Substitutions in a minibinder directed at a CdiI immunity protein

The target is a CdiI immunity protein domain-containing protein from Actinomycetes.

Target sequence: MDNLVRFIHARYEADCHAFAYVAQVFGGEALLDSHLPMLDLIDSLARDYTAMGPDDPRSAGLAHALRVLAQSYAEHPDYRQEWRP

Starting binder sequence: SNKSPAEEVLEQREKFDKLNKMLVELMKKKFEKTLEEAKEAGSKDVIEKLKSIIKGAKTFLGMAGLSKEVKEATEKVLKKAEKLLKKVKALN

Computed backbone of the complex, before any changes:
């Protein structure tokens, strides 16, 4: 799970950097506000998942959501097939 | 708020996907404007504008998280911009 969260954070952070450059090229600077909440949320989820016990009713749903999110990056060479939903 | 962490993640991902779609539309708009400028005699900076569009499109395609729809639309603009750049250079 820690590797899954780190993967997602690295992918989203890289995409946010590329997005910012491209937005500047095409006059989309007004679109830049949307990225920080996701990075903060991913950091928060890492803490919450570590604190969850195996019997926490939210654990399965959170793991599924993280796997769905990681699937957006399934073509990335660091993607691991065990992260499929 | 009664939203679970899982729901928040998926909602933020949807926002990111929508932003990517909006950026593709801006990219298309800039290409179409540049295409019209290329039709005008004496239009300057068309070559540099096309180079900027090509670099921006290639950088966008490097984003690992693009949906198939956004990736395909970006590739279409990229190919059109490369083709037009070759034509403009050949006329000069």
């Amino acid at each position: 799970m820690d590797n899954l969260v780190r993967f997602i954070h690295a992918r989203y952070e890289a995409d946010c950097h590329a997005f910012a450059y491209v937005a500047q090229v095409f006059g989309g600077e007004a679109l830049l506000d949307s990225h920080l909440p996701m990075l903060d949320l991913i950091d928060s989820l890492a803490r919450d998942y570590t604190a969850m016990g195996p019997d926490d009713p939210r654990s399965a749903g959170l793991a599924h959501a993280l796997r769905v999110l990681a699937q957006s990056y399934a073509e990335h060479p660091d993607y691991r097939q065990e992260w499929r939903p | 708020s009664n939203k679970s962490p899982a729901e928040e993640v998926l909602e933020q991902r949807e926002k990111f996907d929508k932003l990517n779609k909006m950026l593709v539309e801006l990219m298309k708009k800039k290409f179409e404007k540049t295409l019209e400028e290329a039709k005008e005699a004496g239009s300057k900076d068309v070559i540099e504008k096309l180079k900027s569009i090509i670099k921006g499109a290639k950088t966008f395609l490097g984003m690992a998280g693009l949906s198939k729809e956004v990736k395909e639309a970006t590739e279409k603009v990229l190919k059109k911009a490369e083709k037009l750049l070759k034509k403009v250079k050949a006329l000069n």

All structures and changes in binding described here come from computation, not experiment.

Round 1. G56K replaces a glycine in binder helix 2 that only grazes target V22 and F26. The predicted outcome is a large loss of engagement, and the starting design remains the incumbent. The variant cannot be placed reliably, possibly because the helix lies too close to the target to admit a long, charged side chain.

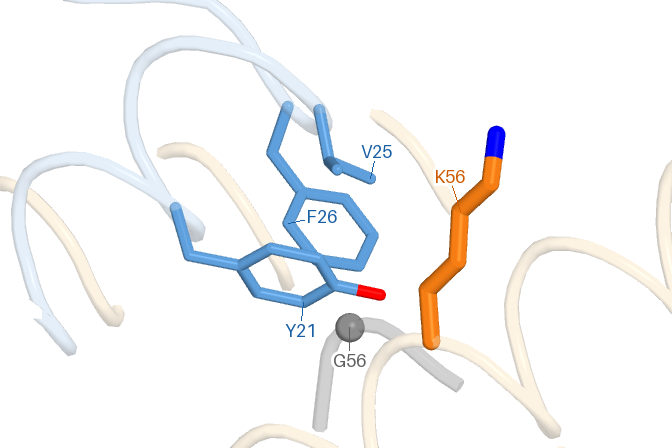
G56K near target Y21, V25 and F26, with the old residue in gray, the new one in orange and target residues in blue. Each close-up shows one of several predicted models, with close polar atoms joined by dashes; the text goes by what most predictions agree on, which may be fewer bonds.

Round 2. M63H alters a binder loop residue that rests against target D15, A18 and F19. The variant is predicted to engage less strongly than the incumbent and is set aside. Histidine touches target A14, D15 and A18, hydrogen-bonding to D15 and the A14 backbone, but leaves F19. The polar bonds apparently do not repay the lost hydrophobic packing.

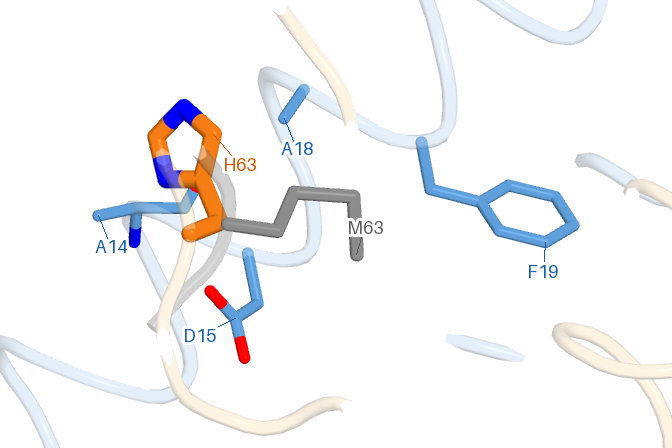
M63H with target A14, D15, A18 and F19.

Round 3. V9W and M27N change two residues of binder helix 1, which touch target L69 and F26, respectively. Predicted affinity decreases sharply, and the incumbent stands. No dependable complex emerges. Tryptophan may crowd its site, or asparagine may be too polar for the aromatic ring, but the effects cannot be separated.

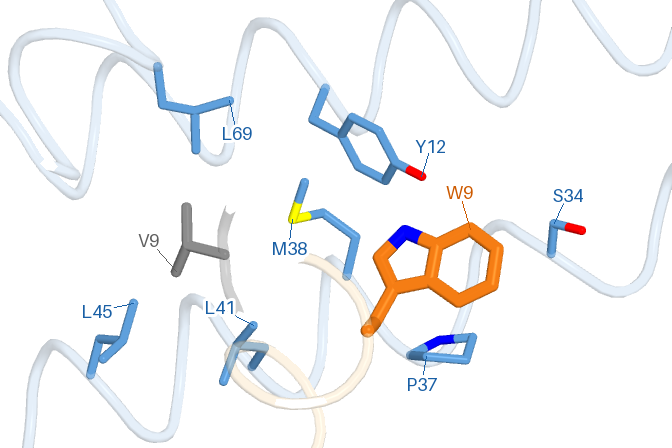
V9W in an overlay with nearby target residues, including P37, M38, L41 and L69.

Round 4. G65D replaces a binder loop glycine whose backbone hydrogen-bonds to target D15. Modelled engagement intensifies, and the variant becomes the incumbent. Aspartate bonds to target S72 instead. Binder R13 gains packing against target V68 and a hydrogen bond to its backbone, binder F16 reaches target M38, and binder L23 loses target A23. The benefit may reflect both the new loop bond and a resettling of helix 1.

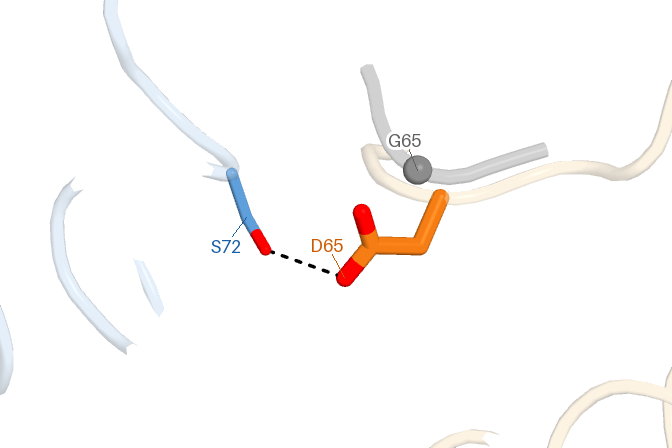
G65D in an overlay with target S72.

Round 5. E8K and F16M lie in binder helix 1, where the glutamate touches target L41 and the phenylalanine touches target Y12, H35 and M38. The pair enhances predicted affinity, and both are carried forward. Lysine keeps target L41, while methionine retains only target H35. These contacts do not explain the gain, and neither substitution can be credited alone.

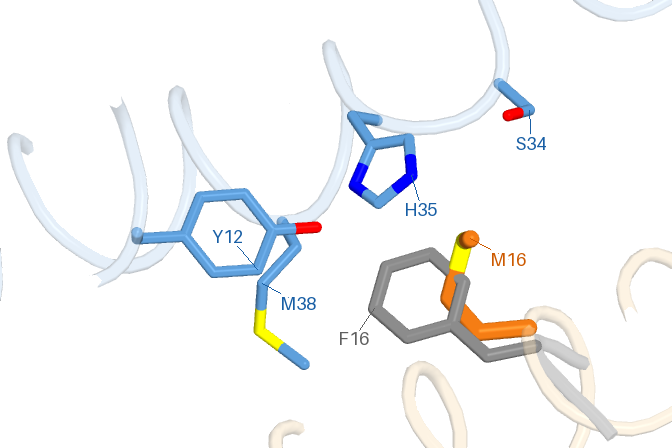
F16M with target Y12, S34, H35 and M38.

Round 6. R13E reverses the charge of a binder helix 1 residue that hydrogen-bonds to target S72 and the backbone of target V68. The binder is now expected to bind far more weakly, so arginine stays. The model yields no reliable placement. Glutamate is shorter and cannot donate hydrogen bonds as arginine does, which probably removes an anchor.

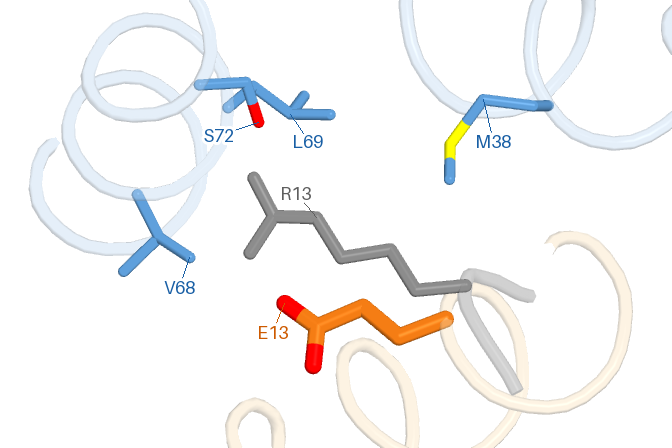
R13E in an overlay with target M38, V68, L69 and S72.

Round 7. T59W enlarges a residue of binder helix 2 seated against target A18, Y21 and V22. The computed outcome is a loss of engagement, and threonine is kept. Tryptophan holds target A18 and Y21 but trades V22 for H17, suggesting that the bulky ring cannot settle where threonine fits.

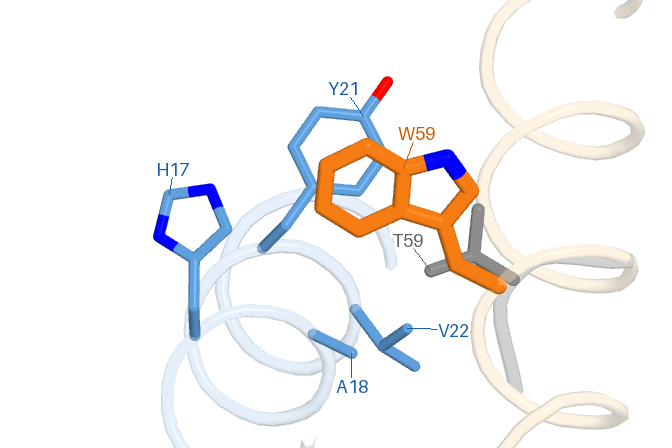
T59W with target H17, A18, Y21 and V22.

Round 8. K55I changes a residue of binder helix 2 that lies against target Y21. The variant is predicted to engage about as strongly as the incumbent, which is retained. Isoleucine touches the same tyrosine, presumably standing in for the hydrocarbon portion of lysine.

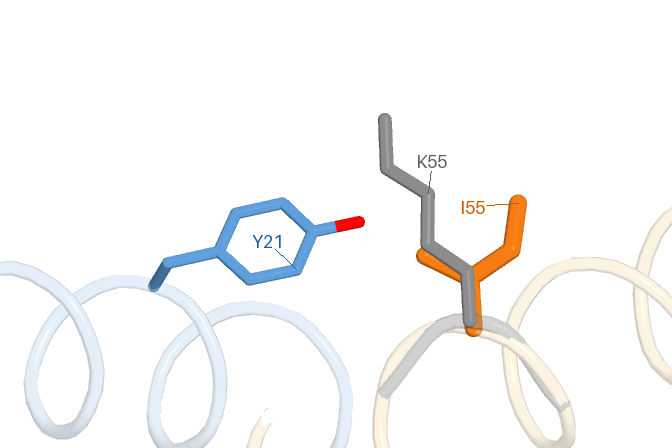
K55I with target Y21.

Round 9. K30F replaces a lysine in binder helix 1 that contacts target F26 and hydrogen-bonds to the backbone of target V25. Computed affinity decreases relative to the incumbent, and the substitution is dropped. Phenylalanine still meets target F26, and binder L19 gains target F19, but the hydrogen bond is gone, which is the likely cost.

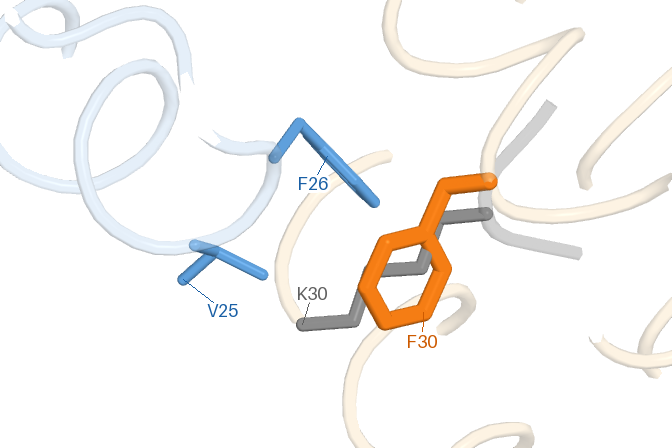
K30F with target V25 and F26.

Round 10. D65K reverses the charge of the binder loop aspartate bonded to target S72. Predicted engagement wanes, so aspartate remains. Lysine touches the serine without a hydrogen bond. Together with round 4, this suggests that a short acceptor suits the position better than glycine or a long cation.

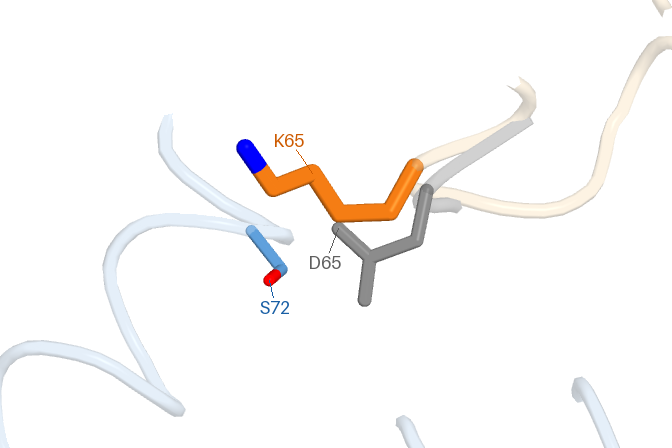
D65K with target S72.

Round 11. G56I and F60I both alter binder helix 2, where the glycine brushes target Y21, V22 and F26 and the phenylalanine rests on target F19 and V22. The pair greatly reduces predicted affinity and is discarded. No trustworthy bound arrangement is found. Crowding at binder position 56 would agree with round 1, although removing the aromatic ring may also contribute.

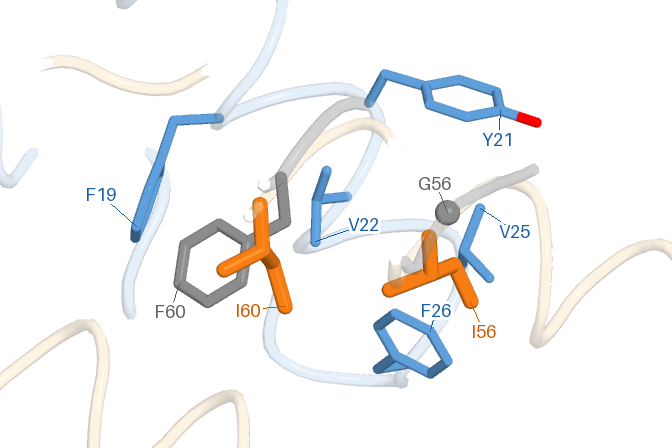
G56I and F60I in an overlay with target F19, Y21, V22, V25 and F26.

Round 12. A6V enlarges an alanine near the start of binder helix 1 that touches target A65. Following this substitution, the binder is predicted to bind more strongly and becomes the incumbent. Valine covers both H64 and A65 of the target, so its two extra methyl groups plausibly fill unused space.

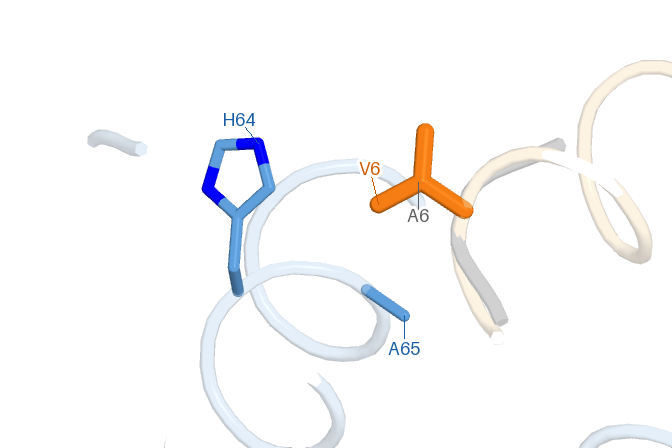
A6V with target H64 and A65.

Round 13. L19A shortens a binder helix 1 residue touching target S34, while A64P changes a loop residue that contacts target S72 and Y73 and bonds through its backbone to target D15. The predicted outcome is essentially no change, and neither is adopted. Binder A19 meets target L31, and proline touches all three of the loop residue's partners without the hydrogen bond. Binder Q12 gains a bond to the target S34 backbone, whereas binder M63 loses target A18 and binder D65 loses a bond that the incumbent makes to target Y12. Gains and losses may cancel.

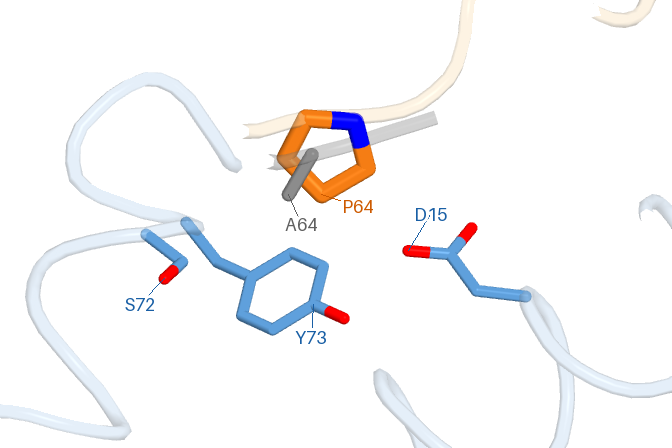
A64P with target D15, S72 and Y73.

Round 14. L23F replaces a leucine of binder helix 1 nestled among target F19, V22, A23, F26 and L31. In the model, the variant engages less strongly than the incumbent, and leucine is kept. Phenylalanine retains all these partners except L31. Binder R13 and L19 gain packing with target V68 and L31, respectively, but binder M16, F60 and D65 lose their respective contacts with target M38, F19 and Y12. The larger ring probably disturbs the wider fit.

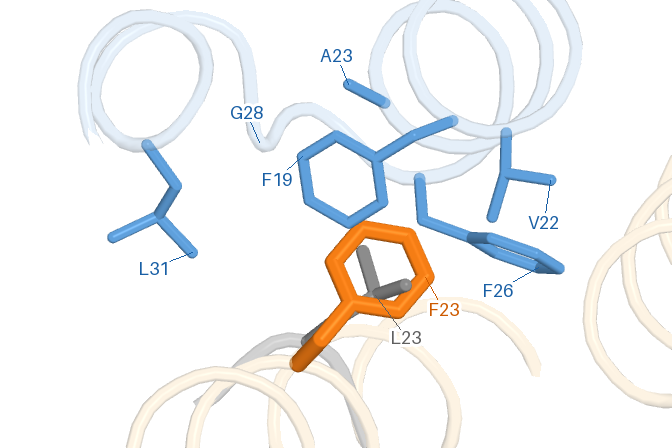
L23F with target F19, V22, A23, F26, G28 and L31.

Round 15. I53N changes a binder helix 2 residue touching target F26, and A64K replaces the loop alanine that meets target D15, S72 and Y73. Predicted affinity is roughly maintained, and the incumbent stays. Both new residues preserve those contacts, including the bond from the binder backbone to target D15, suggesting that these sites tolerate polar side chains.

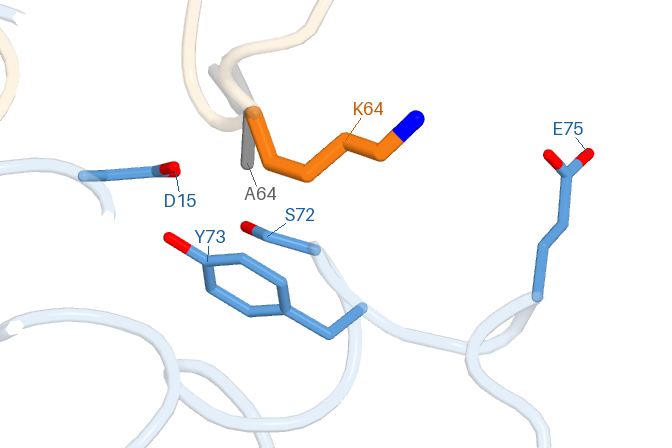
A64K with target D15, S72, Y73 and E75.

Round 16. K55Q removes the charge of the binder lysine beside target Y21. Modelled engagement persists about unchanged, and lysine is retained. Glutamine contacts the tyrosine as lysine and isoleucine do, so charge seems unimportant here.

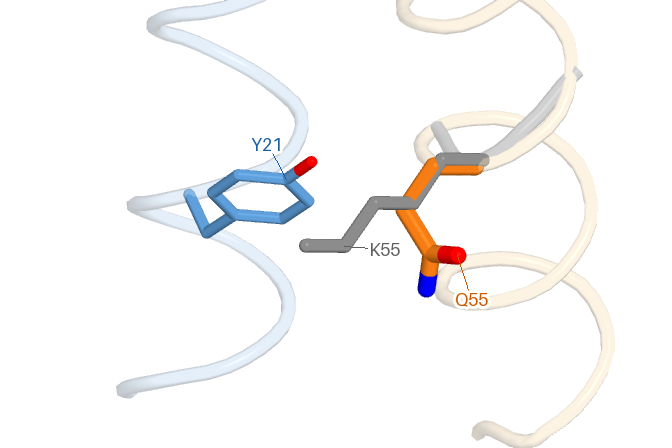
K55Q with target Y21.

Round 17. F60M replaces the ring in binder helix 2 that lies against target F19 and V22. The substitution reduces predicted affinity and is not kept. Methionine touches only target V22. Binder L26 gains target F26 as binder L23 loses it, and binder D65 loses its bond to target Y12. The missing aromatic contact with target F19 is a likely cause.

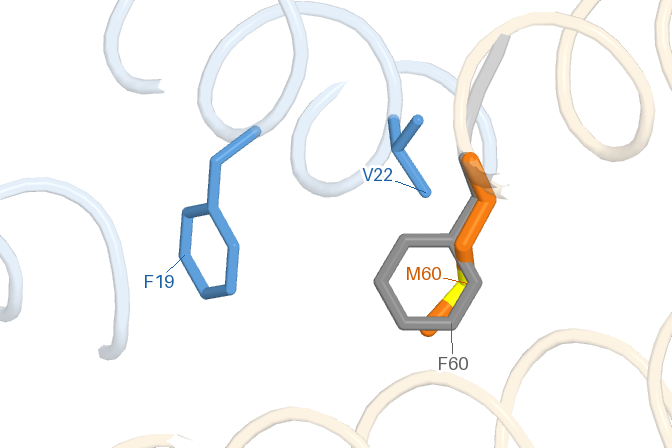
F60M with target F19 and V22.

The best design overall is the incumbent from round 12, which carries A6V, E8K, F16M and G65D. It ranks far above the starting design in predicted binding, and its interface is modelled with confidence.

Final binder sequence: SNKSPVEKVLEQREKMDKLNKMLVELMKKKFEKTLEEAKEAGSKDVIEKLKSIIKGAKTFLGMADLSKEVKEATEKVLKKAEKLLKKVKALN

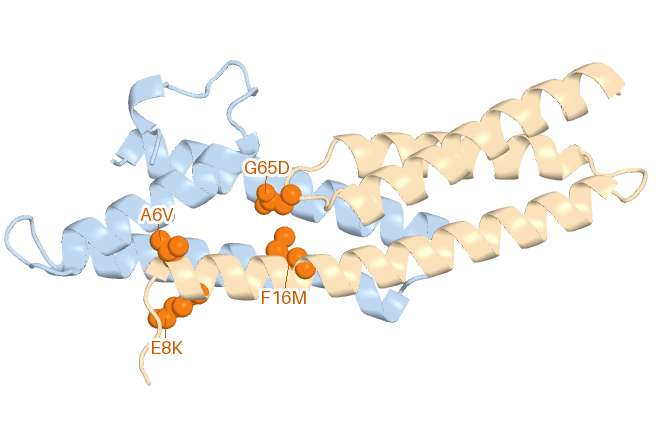
The final complex, with the target in pale blue, the binder in pale orange and side chains that differ from the start as orange spheres.

The predictions favor a close hydrophobic fit over target A18, F19, V22 and F26, supplied by binder L23, T59, F60 and M63, with glycine at position 56 apparently allowing close approach. They also favor specific polar partners: binder R13 for target S72 and the V68 backbone, binder K30 for the target V25 backbone, and binder D65 for target Y12 and S72. Valine is preferred to alanine at binder position 6, against target H64 and A65, and binder K8 and M16 are favored as a pair.

Binder position 55 accepts varied side chains, and positions 19, 53 and 64 appear tolerant in the combinations tried. The predictions argue against added bulk at binder positions 23, 56 and 59, charge reversal at 13 or 65, and W9 combined with N27. They likewise disfavor giving up the hydrogen-bond donor at 30, the aromatic ring at 60 or the nonpolar side chain at 63.